The target is subunit IIB of a PTS cellobiose transporter from Bacillota: MKKAVIICVGAMSSSVMAKKTTDYFKNKGEEIQVDASSVGEGKKQIEKDEYDVYLLSPQAKMNYDSLNTMAKKSNKEIVNIPFDAYVPIPTGVEKLAKLIENNI

The starting design is a 91-residue minibinder: GPEEEEAANKDALALLREMFKELIRQLKQFLAEDDSLSPEERAIHREAVRRLEEGLKEFDESEAPMAERVEAALRTLSEILDDFYAKMAAQ

Structure prediction before any mutation:
């Protein structure tokens, strides 16, 4: 099971996108779990290197530099999510899934 | 089906509205709380807030079909945020 986490400043949008993307992978027969986290939780997860991919929602992009500096200590880079991959319609979910697949 | 598609568009509209509001709130918080912003950086933040508030107003007032409203909001958010970060990087 591979694991990705969406780091966001608000919990609702990231939880919705995480669930829809996890369901997308399940329907494709892929074993990828997508979780949602706050910036604070995300920092701890990055420090412990708990995930295979760390993604940053578009409204949290100003946190990129600090989070990416931490991720590089584990040879990882934060993946920025564009707005068109961060909306819960089929094309948005598909784009987010492809972004995760390309970085996992 | 048609019911699932409509529900997805409604969810997307609600989430996009929250993205406008979250961005506005964050930028206003920086303006109120971050003493390290230069006058140019403060102006960049104020302009982004102005554009986001206009975009949210247009979003709320739109009578276009839901799918078109979703696409318009994505374009508006992307353009405003890309411009904001480009201007901040040039400082």
């Amino acid at each position: 099971m591979k694991k990705a986490v969406i780091i966001c400043v608000g919990a609702m949008s990231s939880s919705v996108m995480a669930k829809k993307t996890t369901d997308y992978f399940k329907n494709k027969g892929e074993e990828i779990q997508v979780d949602a986290s706050s910036v604070g939780e995300g920092k701890k997860q990055i420090e412990k290197d708990e995930y295979d991919v760390y993604l940053l929602s578009p409204q949290a992009k100003m946190n990129y530099d600090s989070l990416n500096t931490m991720a590089k200590k584990s040879n990882k880079e934060i993946v920025n999510i564009p707005f068109d991959a961060y909306v819960p319609i089929p094309t948005g979910v598909e784009k987010l899934a492809k972004l995760i697949e390309n970085n996992i | 089906g048609p019911e699932e598609e409509e529900a997805a568009n409604k969810d997307a509209l609600a989430l996009l509205r929250e993205m406008f509001k979250e961005l506005i709130r964050q930028l206003k918080q920086f303006l109120a709380e971050d003493d390290s912003l230069s006058p140019e950086e403060r102006a960049i933040h104020r302009e982004a807030v102005r554009r986001l508030e206009e975009g949210l107003k247009e979003f709320d007032e739109s009578e276009a079909p839901m799918a078109e409203r979703v696409e318009a909001a994505l374009r508006t958010l992307s353009e405003i945020l890309d411009d904001f970060y480009a201007k901040m990087a040039a400082q």

The site on the target combines helical residues (S13, V16, M17, K20, Q59, K61, M62, F83, D84) with loop residues (V9, Y86, V87, P88, I89). All structures and outcomes here are computed predictions rather than measurements, and real binding may differ. Each step edits the working design, the best so far. At first this is the starting design, which cannot be placed on the target with confidence.

## Step 1: L15→M

Would the L15→M variant outcompete the starting design? Yes, it is predicted to. The binder now has a defined position, with M15 of helix 1 against target S13, V16, M17 and P88. Methionine, longer and more flexible than leucine, may better fit this mostly nonpolar patch. The edit is carried forward.

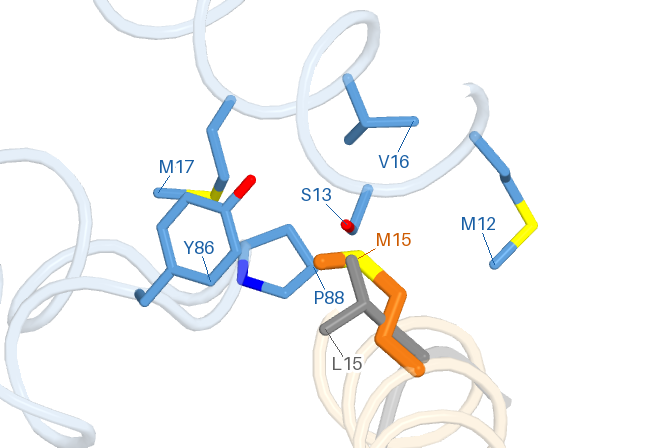
L15→M, with the old side chain in gray, the new one in orange and target residues including S13, V16, M17 and P88 in blue. Only one of the repeated predictions is pictured each time, with dashes for its possible hydrogen bonds; a bond that most other predictions lack is treated as absent in the text.

## Step 2: A12→Q + L27→P

Does A12→Q + L27→P improve binding? No, a large regression is predicted. In helix 1, A12 rests on target P88 and L27 on target M62, but the variant has no reliable placement. Glutamine may crowd the target loop and proline may disrupt the helix, though their effects cannot be separated.

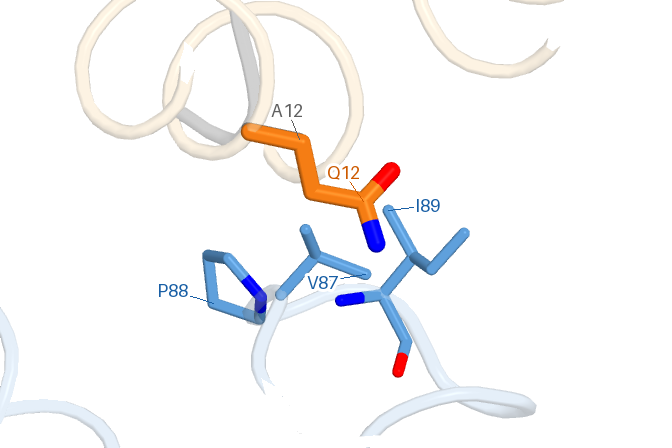
A12→Q near target V87, P88 and I89, with the variant overlaid on the earlier design's pose.

## Step 3: A8→Y

Does A8→Y do anything to binding? Yes, it is expected to weaken it. A8, early in helix 1, lies against target I89, and with tyrosine the binder's position becomes uncertain. The ring probably needs more room than the loop allows.

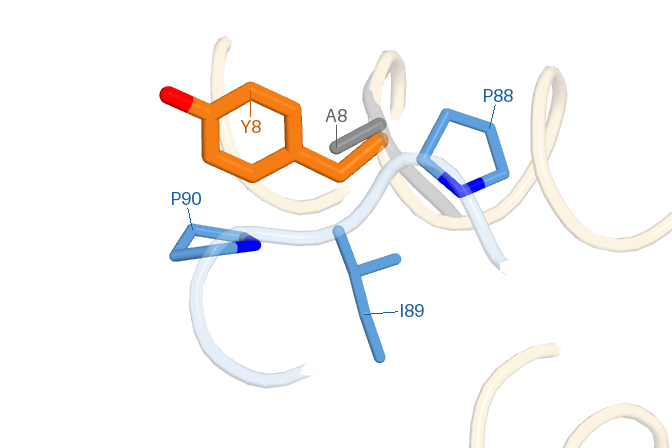
A8→Y beside target P88, I89 and P90.

## Step 4: L23→F

How does L23→F affect complex formation? It is predicted to be strongly disfavoured. L23 in helix 1 contacts target Q59, whereas the phenylalanine variant finds no dependable binding mode. Both side chains are hydrophobic, which points to size or shape as the problem.

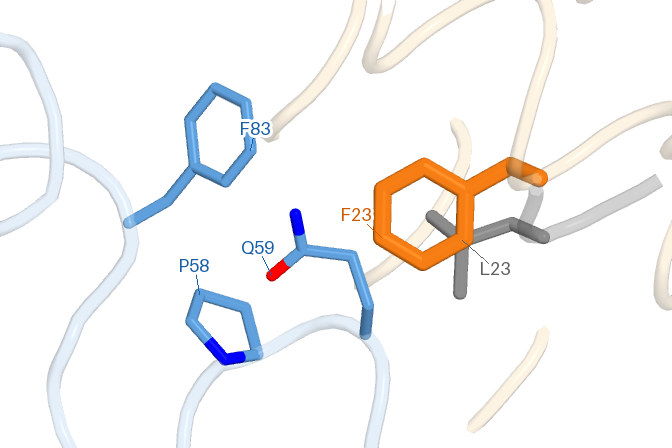
L23→F with target P58, Q59 and F83.

## Step 5: L23→Y

Which way does binding move with L23→Y? Sharply downward, by prediction. Leucine's contact with target Q59 again gives way to an ill-defined complex. A hydroxyl able to hydrogen bond brings no rescue, suggesting that a bulky ring fits poorly here.

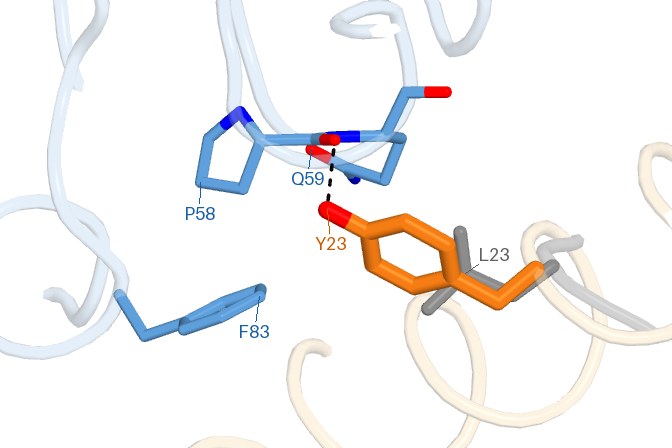
L23→Y with target P58, Q59 and F83.

## Step 6: A12→I

What is the net effect of A12→I? A large predicted loss in binding. Alanine's methyl group sits on target P88, and isoleucine leaves the binder without a settled position. This lone edit suggests that helix 1 passes too close to the loop for a large, branched side chain.

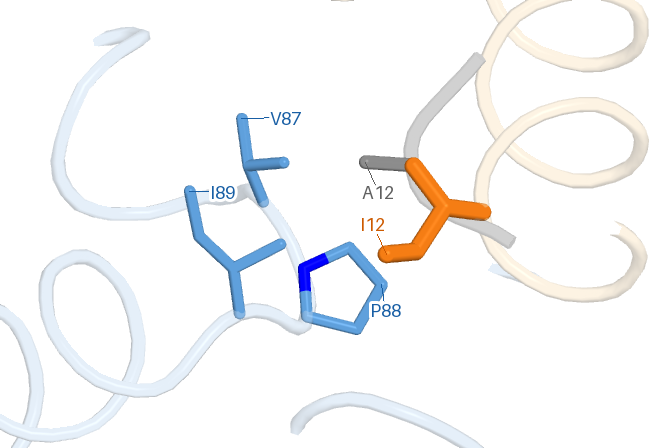
A12→I beside target V87, P88 and I89.

## Step 7: L81→M

Would the L81→M variant outcompete the working design? Yes, by a wide predicted margin. This helix 3 position meets target F83 both before and after. The new contacts appear on helix 1, where E22 reaches target Q59 and L23 reaches target F83. Flexible methionine may let both helices settle more snugly around that ring. The edit joins M15 in the working design.

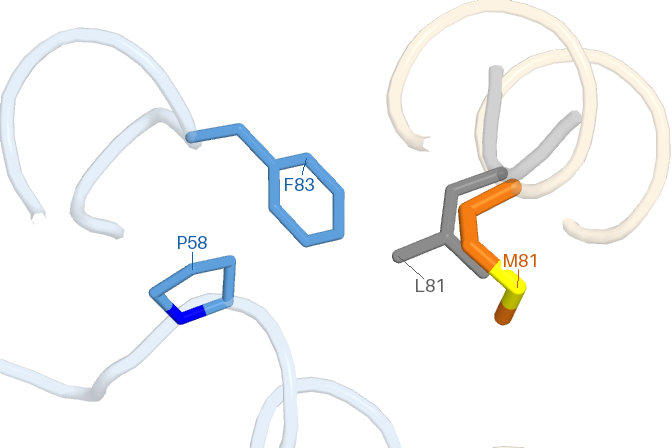
L81→M with target P58 and F83.

## Step 8: L74→K

Is L74→K an improvement? No, it is modelled as a large regression. L74 in helix 3 covers target F83, D84 and V87. Lysine stays against D84 and V87 and forms a salt bridge with D84, but loses F83. The charge pair apparently cannot repay the lost hydrophobic packing.

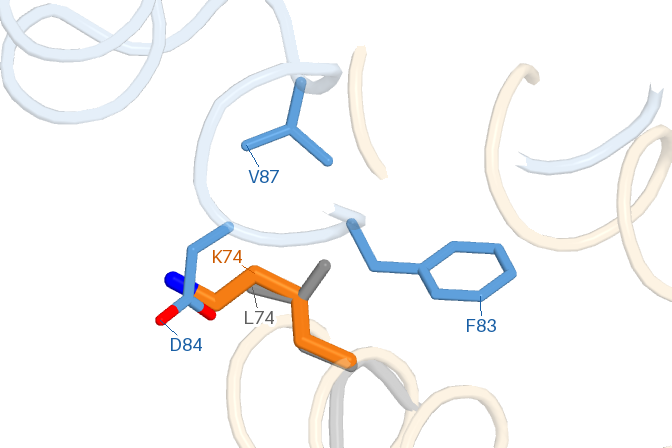
L74→K with target F83, D84 and V87.

## Step 9: A12→V

Does A12→V change binding at all? Yes, it is predicted to weaken it. Valine keeps alanine's contact with target P88 and adds target I89, but binder A8 loses its own hold on I89. Even this modest extra bulk may nudge the start of helix 1 away from the loop.

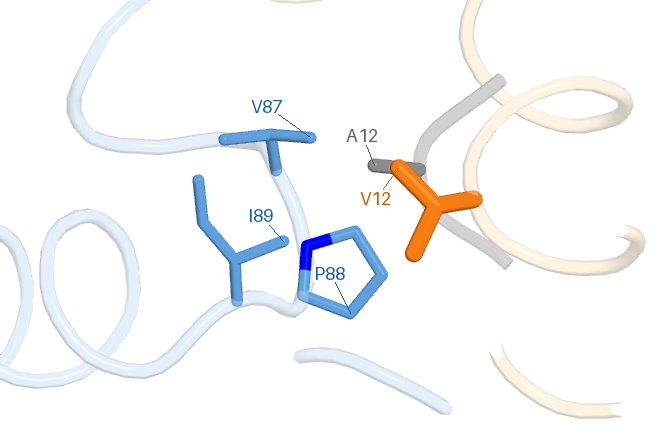
A12→V beside target V87, P88 and I89.

## Step 10: F84→Y

What does F84→Y do to complex formation? It is predicted to leave it about the same. F84 in helix 3 leans on target M62, while tyrosine only grazes it. That contact seems to matter little, and the working design keeps F84.

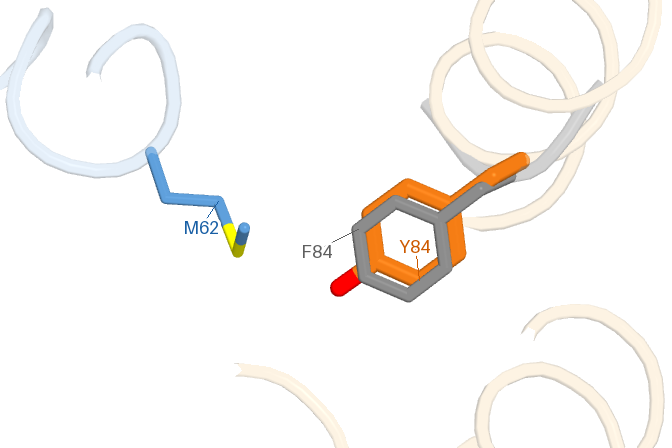
F84→Y next to target M62.

## Step 11: M15→F + L16→I

In which direction does M15→F + L16→I shift binding? No clear shift is predicted. On helix 1, F15 meets target S13, V16, M17 and P88, just as methionine does. I16 only brushes target V87, where leucine packs, and binder A12 loses target P88. The edits may each be neutral or may offset one another, and neither is kept.

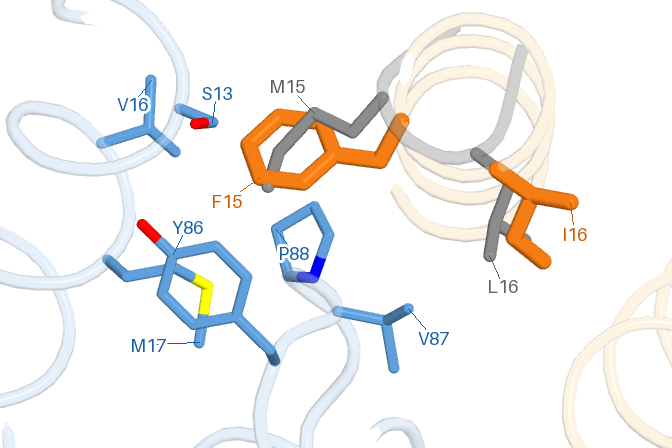
M15→F + L16→I with target S13, V16, M17, Y86, V87 and P88.

## Step 12: D11→E + F30→K

What is the net effect of D11→E + F30→K? A predicted gain in binding. Both sit in helix 1. D11 hardly reaches target P88, whereas the longer glutamate rests on it and forms a salt bridge with target K20. K30 retains phenylalanine's contact with target M62, presumably through its hydrocarbon stem. Neither edit can be credited alone, and both are carried forward.

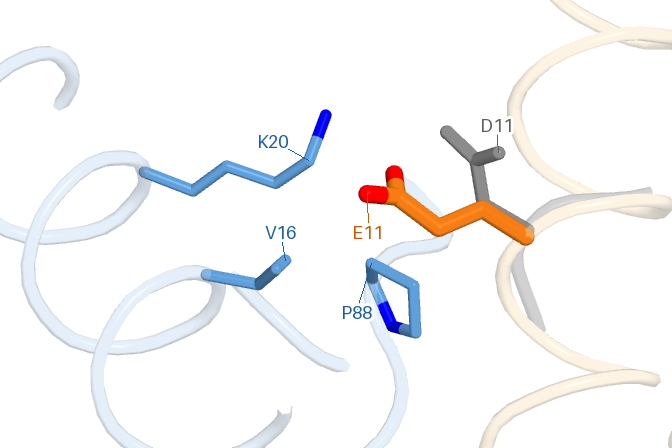
D11→E with target V16, K20 and P88.

## Step 13: E71→L

Would the E71→L variant outcompete the working design? Plausibly not, as they are predicted to be evenly matched. E71 in helix 3 skims target I89, and leucine makes no lasting target contact. Added hydrophobicity seems to offer little at this fringe, so E71 stays.

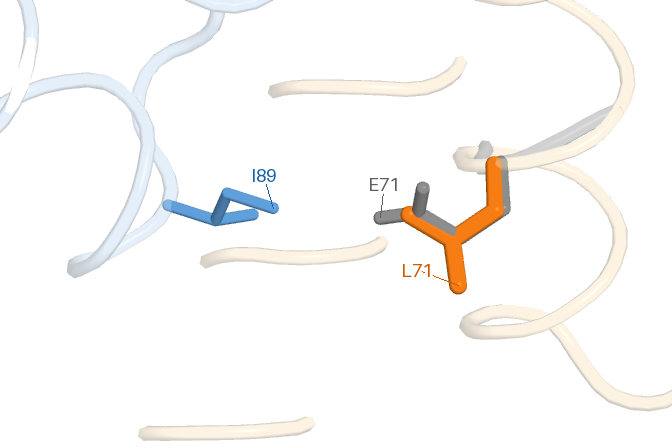
E71→L near target I89.

## Step 14: L77→F

Does L77→F improve binding? No, a large regression is expected. Leucine and phenylalanine both contact target F83 from helix 3, so the contacts do not explain the loss. Crowding by the larger ring is one possibility.

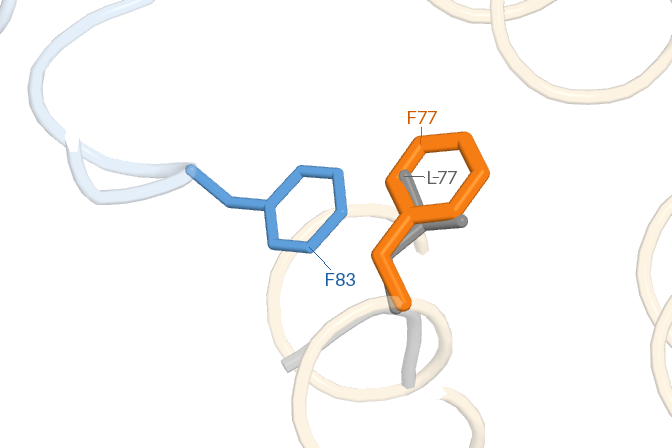
L77→F next to target F83.

## Step 15: A12→S + L74→F

Does A12→S + L74→F make any difference? Yes, it greatly weakens predicted binding. A12 meets target P88 and L74 meets target F83, D84 and V87, but the variant cannot be reliably positioned. Serine brings polarity to a nonpolar contact and phenylalanine brings bulk, and either or both could be responsible.

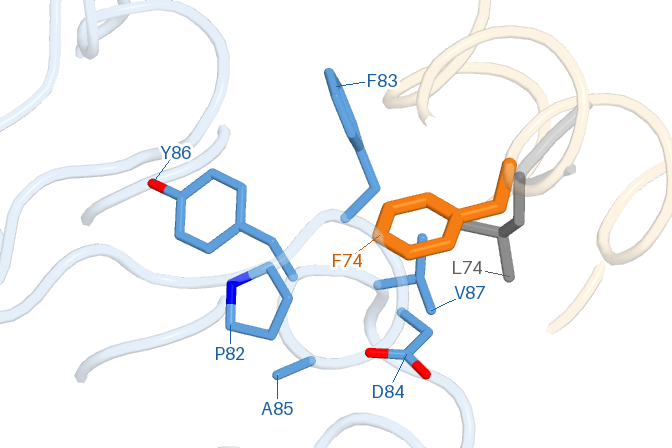
L74→F near target F83, D84 and V87, with the variant overlaid on the earlier design's pose.

## Step 16: E11→I

How does complex formation respond to E11→I? It is predicted to be essentially unaffected. Isoleucine gives up the salt bridge to target K20 but still lies on target P88. The bridge may therefore be dispensable, or nonpolar packing may make up for it. E11 stays.

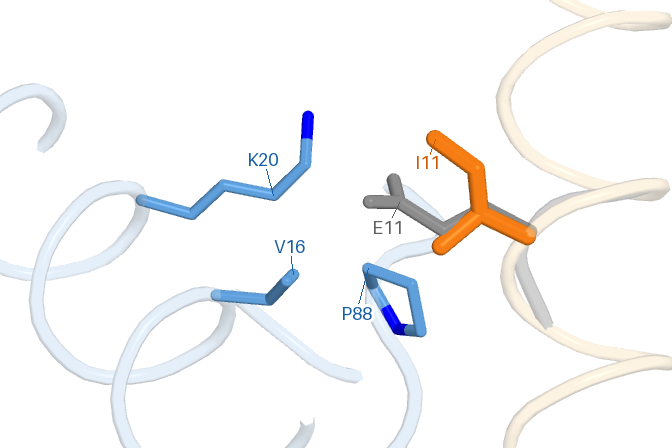
E11→I with target V16, K20 and P88.

## Step 17: S78→A

Does S78→A move binding up or down? Neither, according to the prediction. Serine and alanine both make only glancing contact with target F83 from helix 3, so the hydroxyl appears unimportant. S78 stays.

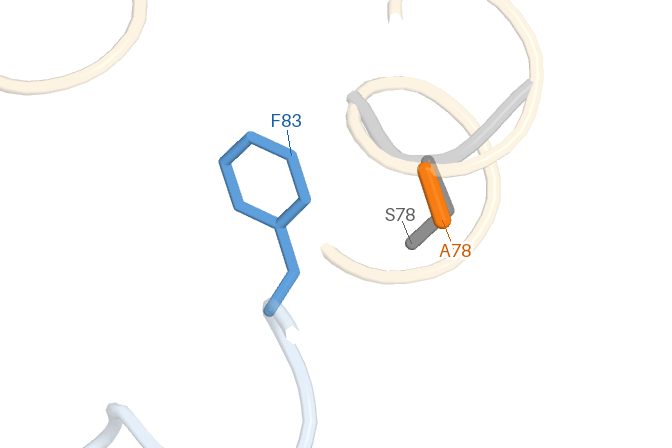
S78→A near target F83.

## The best design and what the target favours

The best design comes from step 12, carries D11→E + L15→M + F30→K + L81→M, and is predicted to bind far better than the start, with a confidently modelled interface: GPEEEEAANKEALAMLREMFKELIRQLKQKLAEDDSLSPEERAIHREAVRRLEEGLKEFDESEAPMAERVEAALRTLSEIMDDFYAKMAAQ

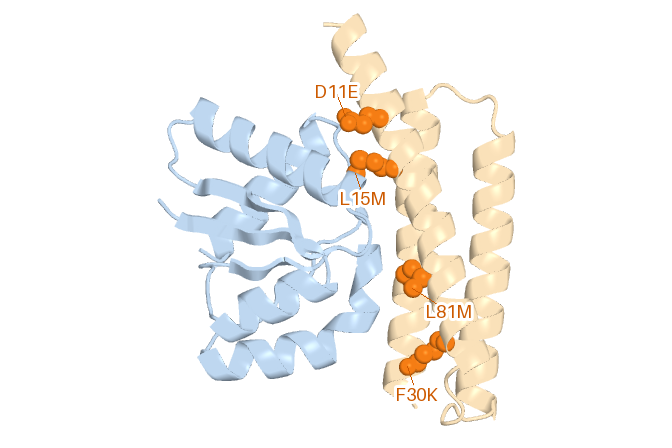
The whole final complex, with the target in pale blue, the binder in pale orange and side chains that differ from the start as orange spheres.

The predictions favour a largely hydrophobic face built from helices 1 and 3. Binder M19, L23, L74, L77 and M81 gather around target F83, while binder M15 spans target S13, V16, M17 and P88. Methionine is preferred to leucine at 15 and 81, and phenylalanine is tolerated at 15 alongside I16. Along the target's V87 to I89 loop lie binder L16, A12 and A8, with alanine favoured over every replacement tried at 8 and 12.

Polar side chains border this core. Binder E22 contacts target V9 and Q59, and binder Q26 hydrogen bonds to the Q59 backbone. Binder L27, K30 and Y85 surround target M62, with Y85 also bonding to its backbone and touching target K61, though these contacts are not tested individually. At binder position 11, glutamate and isoleucine both reach target P88 and fare alike.

The predictions argue against added bulk at binder positions 8 and 12, aromatic rings at 23 and 77, and trading the hydrophobic packing of L74 for a salt bridge.